# Designing a minibinder against alanine–tRNA ligase from Pasteurellaceae

Target sequence: MQAGSDLAKSAVKINGVSVILHQLDGIETKSLRVMVDDLKNQLGSGVIVFASILDEKVNLVVGVTNDLTSKIKAGDLVNLMAQQVGGKGGGRPDMAMAGGSQPENVTQALTIAQNWLNEKL

Starting binder: SEEEELEEVVEDAIPFLKALAYVELGIDAEGTLDYKRVRELVKKYKEQGLSFEEIADKAFEELFPKELNQ

Predicted starting complex, target first:
Amino acid sequence: MQAGSDLAKSAVKINGVSVILHQLDGIETKSLRVMVDDLKNQLGSGVIVFASILDEKVNLVVGVTNDLTSKIKAGDLVNLMAQQVGGKGGGRPDMAMAGGSQPENVTQALTIAQNWLNEKL
Amino acid sequence: SEEEELEEVVEDAIPFLKALAYVELGIDAEGTLDYKRVRELVKKYKEQGLSFEEIADKAFEELFPKELNQ
Repeated sequence: MQAGSDLAKSAVKINGVSVILHQLDGIETKSLRVMVDDLKNQLGSGVIVFASILDEKVNLVVGVTNDLTSKIKAGDLVNLMAQQVGGKGGGRPDMAMAGGSQPENVTQALTIAQNWLNEKL
Repeated sequence: SEEEELEEVVEDAIPFLKALAYVELGIDAEGTLDYKRVRELVKKYKEQGLSFEEIADKAFEELFPKELNQ
């Protein structure tokens, strides 16, 4: 059994756009940013959304490849998610991050992100 | 222009730095970041050819040093 499929292989299509959307606990924001940048390069075109619970806080990172930033902005999505987890964030159209204090709401934040992407893409 | 590029990077950096302060330190930096100092730091590291994230990380370390200018 081949375990641990590449995260890029877990991408789904939303209106023709590759999207990676996962909860990856125990990972600090800086590491999530590195993973997002790596996946942006592997996909070439797509959106990456990561949430991680670390030390009872939520870390959120959203990446958007440059070809898509005129259509959606990472900061808009990350702040929508942050509202669910009692936090705030910011960044660039292609990369934004947030923190939150309500890890019990991470699943809701990911669901809202998926719904938002279905509407915007 | 170079001035427009700098201003765009600074405008992107400010919310990123507020997010870093919140995520790393638990600090709500709304209204506490000195725009003039942020602009100076961004310009400094942008002129070194650093990526946006490198610029933001280095500016963050200068703005929020571990011992806060003891």

All structures and outcomes here are computed predictions, with nothing measured in a laboratory.

## Mutant 1: V9→W

Problem: What does V9→W, in the binder's first helix, do?

Solution: Computed binding stays about level. Valine makes no lasting contact, and the larger tryptophan only grazes target R92, apparently too lightly to matter. The starting design remains the running best.

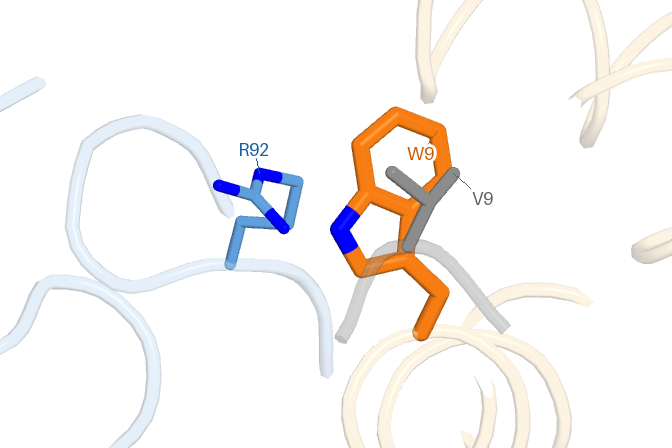
V9→W near target R92, with the old side chain gray, the new one orange and target residues blue. Dashes in these pictures mark polar contacts in a single prediction; a bond that most other predictions lack is treated as absent in the text.

## Mutant 2: D12→I

Problem: How does D12→I, in the same helix, fare?

Solution: Computed binding goes down. Aspartate rests against target R92 and forms a salt bridge with it, which uncharged isoleucine cannot do. That loss is a plausible cause, though the mutant cannot be placed reliably on the target.

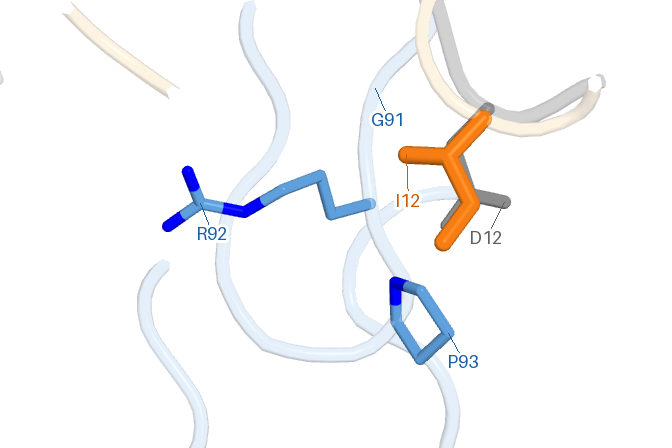
D12→I with target G91, R92 and P93.

## Mutant 3: F52→L

Problem: What follows from F52→L in the binder's third helix?

Solution: It is predicted to destabilize the complex. Leucine still meets target R92, but the salt bridges from binder D12 to R92 and binder E53 to target R33 disappear. Binder F16 trades its contact with R33 for one with R92. The broad ring at position 52 may help keep these partners aligned.

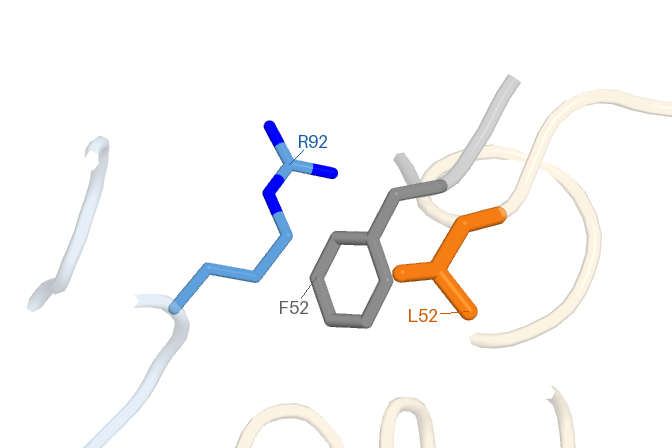
F52→L beside target R92.

## Mutant 4: V23→Y

Problem: What is the effect of V23→Y in the first helix?

Solution: Computed binding falls sharply. Valine nestles against target T29 and A98, where tyrosine may be too bulky. With no trustworthy pose for the mutant, crowding remains an inference.

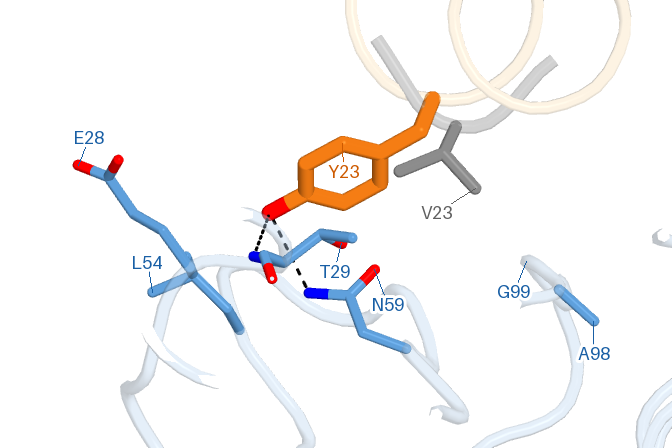
V23→Y among target E28, T29, L54, N59, A98 and G99.

## Mutant 5: E53→Q and K66→E

Problem: What happens with E53→Q in the third helix and K66→E in a loop?

Solution: The pair is predicted to stabilize the complex and becomes the running best. Glutamate 53 forms a salt bridge with target R33 but lies near the like-charged target D37. Neutral glutamine hydrogen-bonds to both and lies against R33 and target M95. Neither residue at position 66 keeps a target contact. Relief of repulsion is a likely explanation, but neither replacement is tested alone.

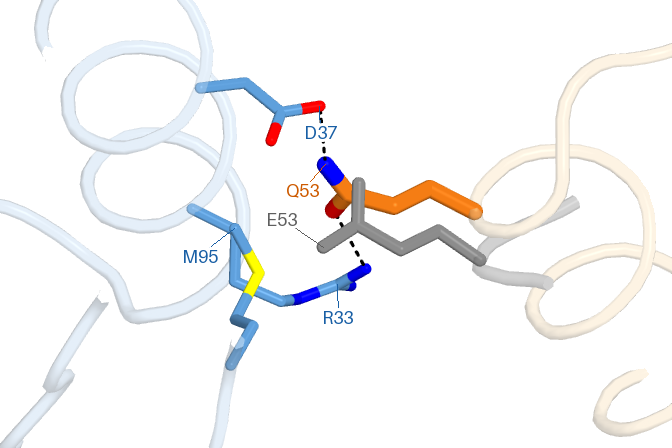
E53→Q with target R33, D37 and M95.

## Mutant 6: K18→W

Problem: What does K18→W in the first helix do?

Solution: Computed binding hardly moves. Neither lysine nor tryptophan maintains contact with the target, and the running best is unchanged.

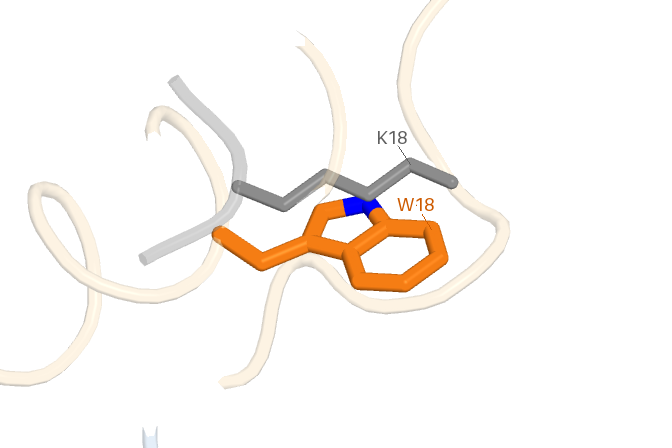
K18→W, with no target residue near enough to draw.

## Mutant 7: V9→W

Problem: How does V9→W fare in a binder carrying Q53 and E66?

Solution: Computed binding goes up, and W9 joins the running best. Valine is again out of steady contact, while tryptophan just brushes target R92. Mutant 1 shows the same light touch, so the contacts do not explain the different outcome.

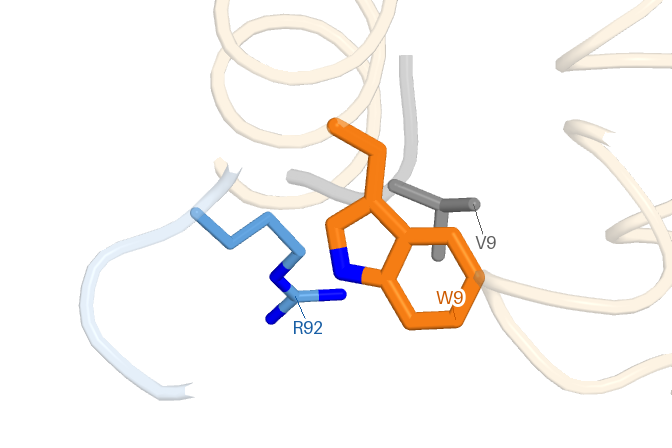
V9→W near target R92.

## Mutant 8: D12→N and F52→L

Problem: What do D12→N and F52→L do together?

Solution: They are predicted to destabilize the complex severely. Both original residues lean on target R92, and the replacements remove the charge from one and the ring from the other. The mutant's pose is uncertain, and since F52→L lowers computed binding alone in mutant 3, asparagine's share is unknown.

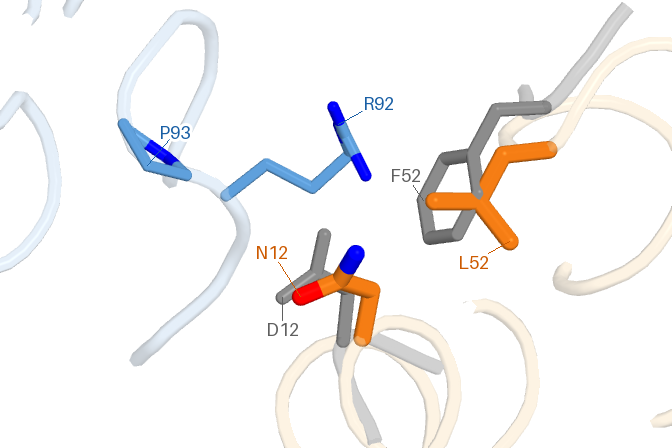
D12→N and F52→L with target R92 and P93.

## Mutant 9: F16→N and Q53→R

Problem: What comes of F16→N in the first helix with Q53→R in the third?

Solution: Computed binding drops steeply. Binder F16 covers target R33, G91 and M97, while binder Q53 hydrogen-bonds to target R33 and D37. Asparagine offers much less nonpolar surface, and arginine could repel R33. No dependable pose emerges, and either replacement could be responsible.

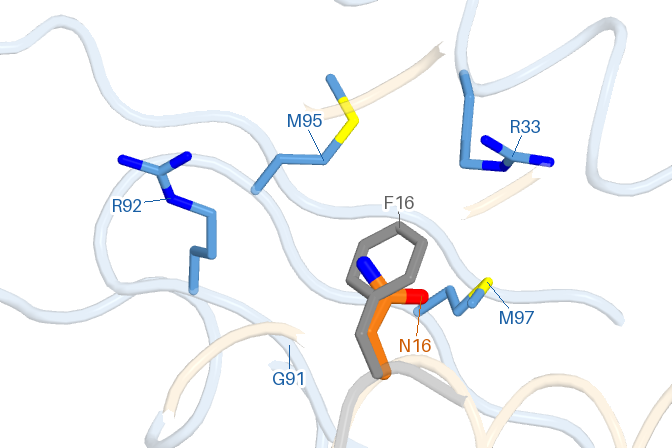
F16→N, laid onto the earlier design's pose, with target R33, G91, R92, M95 and M97.

## Mutant 10: A19→E

Problem: How does A19→E in the first helix affect the complex?

Solution: It is predicted to destabilize it. Alanine sits against target G89, G90 and M97. Glutamate loses G90, reaches target K88 and hydrogen-bonds to the backbone of target G99. The cost of tucking a polar group into this close fit probably outweighs the new bond.

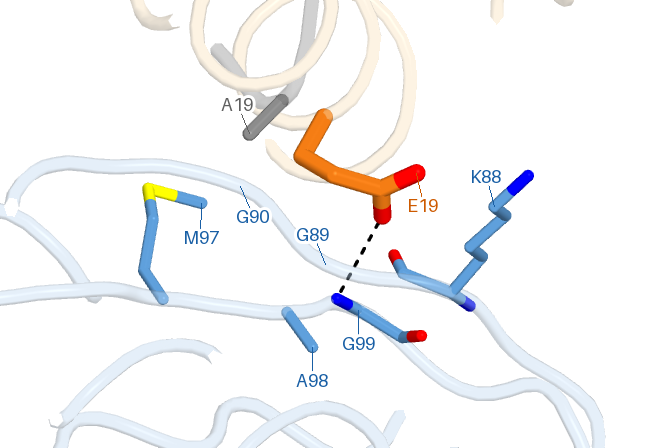
A19→E with target K88, G89, G90, M97, A98 and G99.

## Mutant 11: P15→I

Problem: What results from P15→I in the first helix?

Solution: Computed binding goes down. Proline skims target G90 and G91, whereas isoleucine presses on G90 alone. Glycines expose the target's backbone, and compact proline may suit that surface better, though the contacts do not settle this.

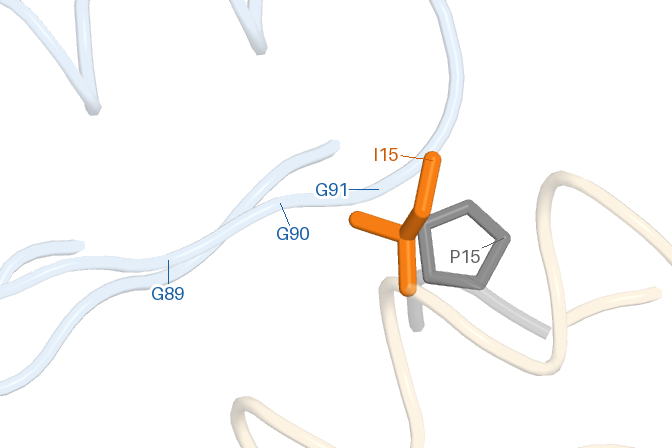
P15→I beside target G89, G90 and G91.

## Mutant 12: P15→H and L20→F

Problem: How do P15→H and L20→F, both in the first helix, fare?

Solution: A large fall in computed binding follows. Histidine gives up proline's light touch on target G90 and G91. Phenylalanine keeps leucine's contact with target M97 and adds target R33. The larger side chains may disturb the fit, but their effects cannot be separated.

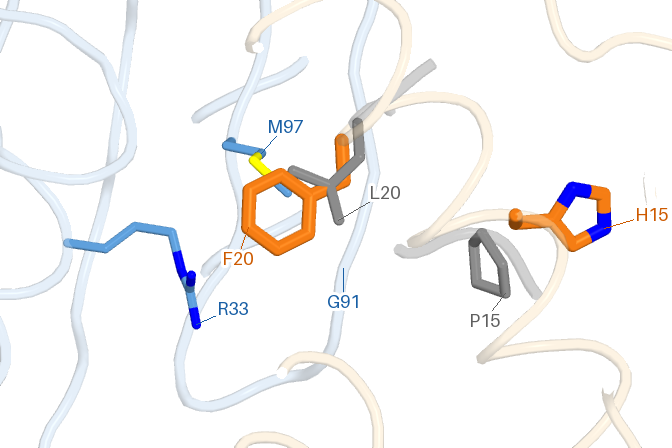
P15→H and L20→F with target R33, G91 and M97.

## Mutant 13: W9→E and L20→Q

Problem: What do W9→E and L20→Q do?

Solution: The prediction is a destabilized complex. Glutamate loses tryptophan's faint contact with target R92. Glutamine, like leucine, meets target M97, but binder A19 no longer does. Binder E24 gains a salt bridge to target R33. Poorer nonpolar cover of M97 may outweigh that gain, although losing W9 could also contribute.

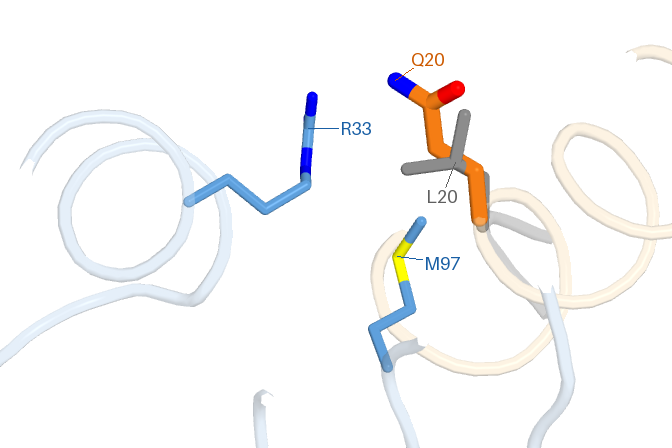
L20→Q with target R33 and M97.

## Mutant 14: A19→S

Problem: What is the effect of A19→S?

Solution: Computed binding declines. Serine retains alanine's contacts with target G89, G90 and M97 and adds a hydrogen bond to the M97 backbone. As with glutamate, the extra bond brings no net benefit, suggesting that this position prefers a nonpolar group.

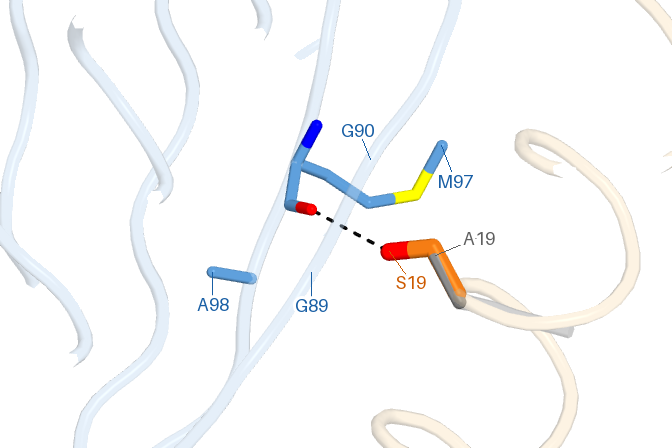
A19→S with target G89, G90, M97 and A98.

## Mutant 15: F16→M

Problem: How does F16→M fare?

Solution: It is predicted to destabilize the complex greatly. Methionine keeps target G91 and M97 but loses target R33. Nonpolar character alone seems insufficient: a broad, rigid ring can span all three, and aromatic faces pair well with arginine.

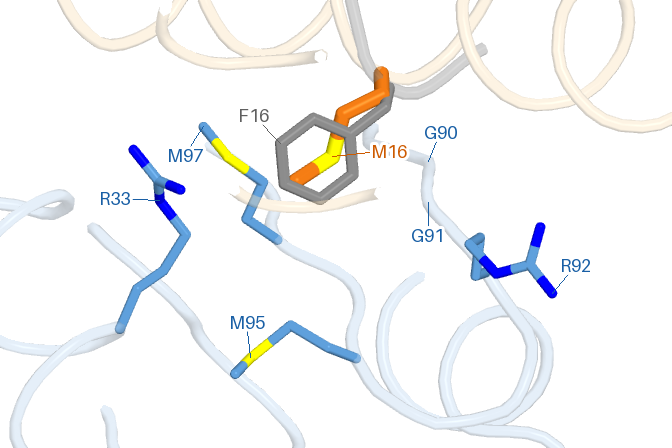
F16→M among target R33, G90, G91, R92, M95 and M97.

## Mutant 16: D12→L

Problem: What follows from D12→L?

Solution: Computed binding plunges. Leucine still lies against target R92 but lacks aspartate's salt bridge. Every mutant without the negative charge at position 12 has lower computed binding, which points to that charge pairing as important.

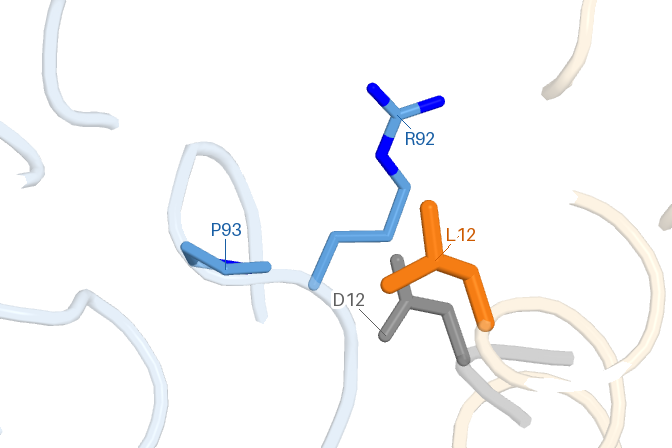
D12→L with target R92 and P93.

## Mutant 17: K18→W

Problem: What does K18→W do in a binder carrying W9, Q53 and E66?

Solution: Computed binding rises sharply, making this the running best. Lysine has no lasting contact, but tryptophan now rests against target K88, whose long hydrocarbon stem suits a ring. Binder E30 also gains contact and a salt bridge with K88, and binder P15 settles against target G89. This design differs from mutant 6 only by W9, so the benefit appears to depend on that residue, for reasons the contacts leave unclear.

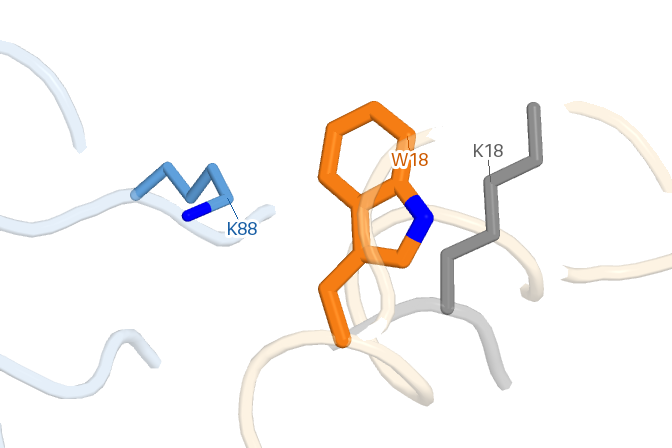
K18→W beside target K88.

## Mutant 18: E24→H and G26→A

Problem: What comes of E24→H in the first helix and G26→A in the following loop?

Solution: Together they are predicted to destabilize the complex strongly. Position 24 loses its contact with target T29, and position 26 its slight touch on target K57. Binder A19 and Y22 gain contacts with target glycines, but binder D12 loses target G91 and its salt bridge to target R92, and binder P15 loses target G89. The helix seems to shift, though neither replacement can be singled out.

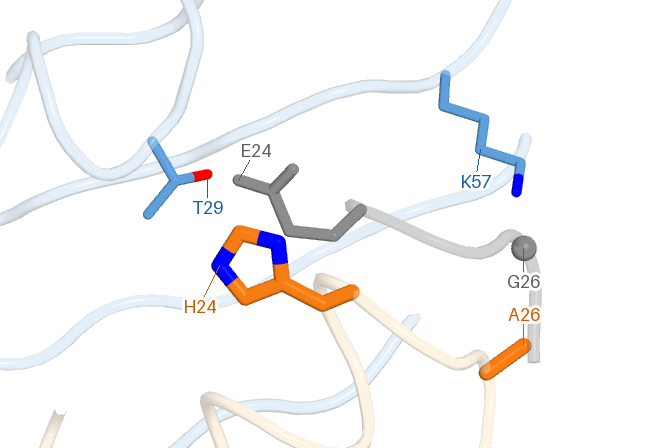
E24→H and G26→A with target T29 and K57.

## What the predictions favor

The best design overall is mutant 17, which carries V9→W, K18→W, E53→Q and K66→E. Its modelled interface is confident, and its computed binding is far above that of the start.

Final binder: SEEEELEEWVEDAIPFLWALAYVELGIDAEGTLDYKRVRELVKKYKEQGLSFQEIADKAFEELFPEELNQ

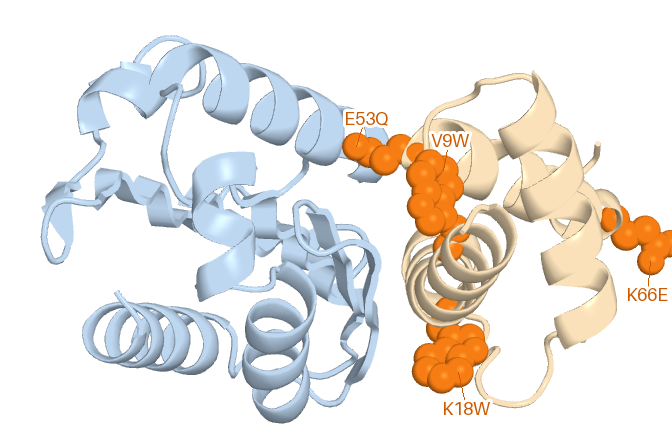
The final complex, with the target pale blue, the binder pale orange and side chains that differ from the start as orange spheres.

The predictions favor a binder whose first helix lies closely over the target's G89–G91 stretch and M97. This calls for compact proline at binder position 15, small nonpolar alanine at 19 and an aromatic ring at 16 that also reaches target R33. Valine suits position 23 beside target T29, and leucine appears to suit 20 beside M97, though it is only replaced alongside other changes.

Around this core, target R92 wants a negative charge at binder position 12 and a ring at 52, with binder W9 alongside. Target K88 is served by binder W18, favored when W9 is present, and by the acidic binder residues D28 and E30. Target R33 pairs with binder D57, and neutral glutamine at 53 appears to suit the opposite charges of target R33 and D37.

The changes to avoid are removing the charge at binder position 12, giving up the rings at 16 or 52, adding bulk at 15 or 23, and placing a polar group at 19, even one that makes a new hydrogen bond.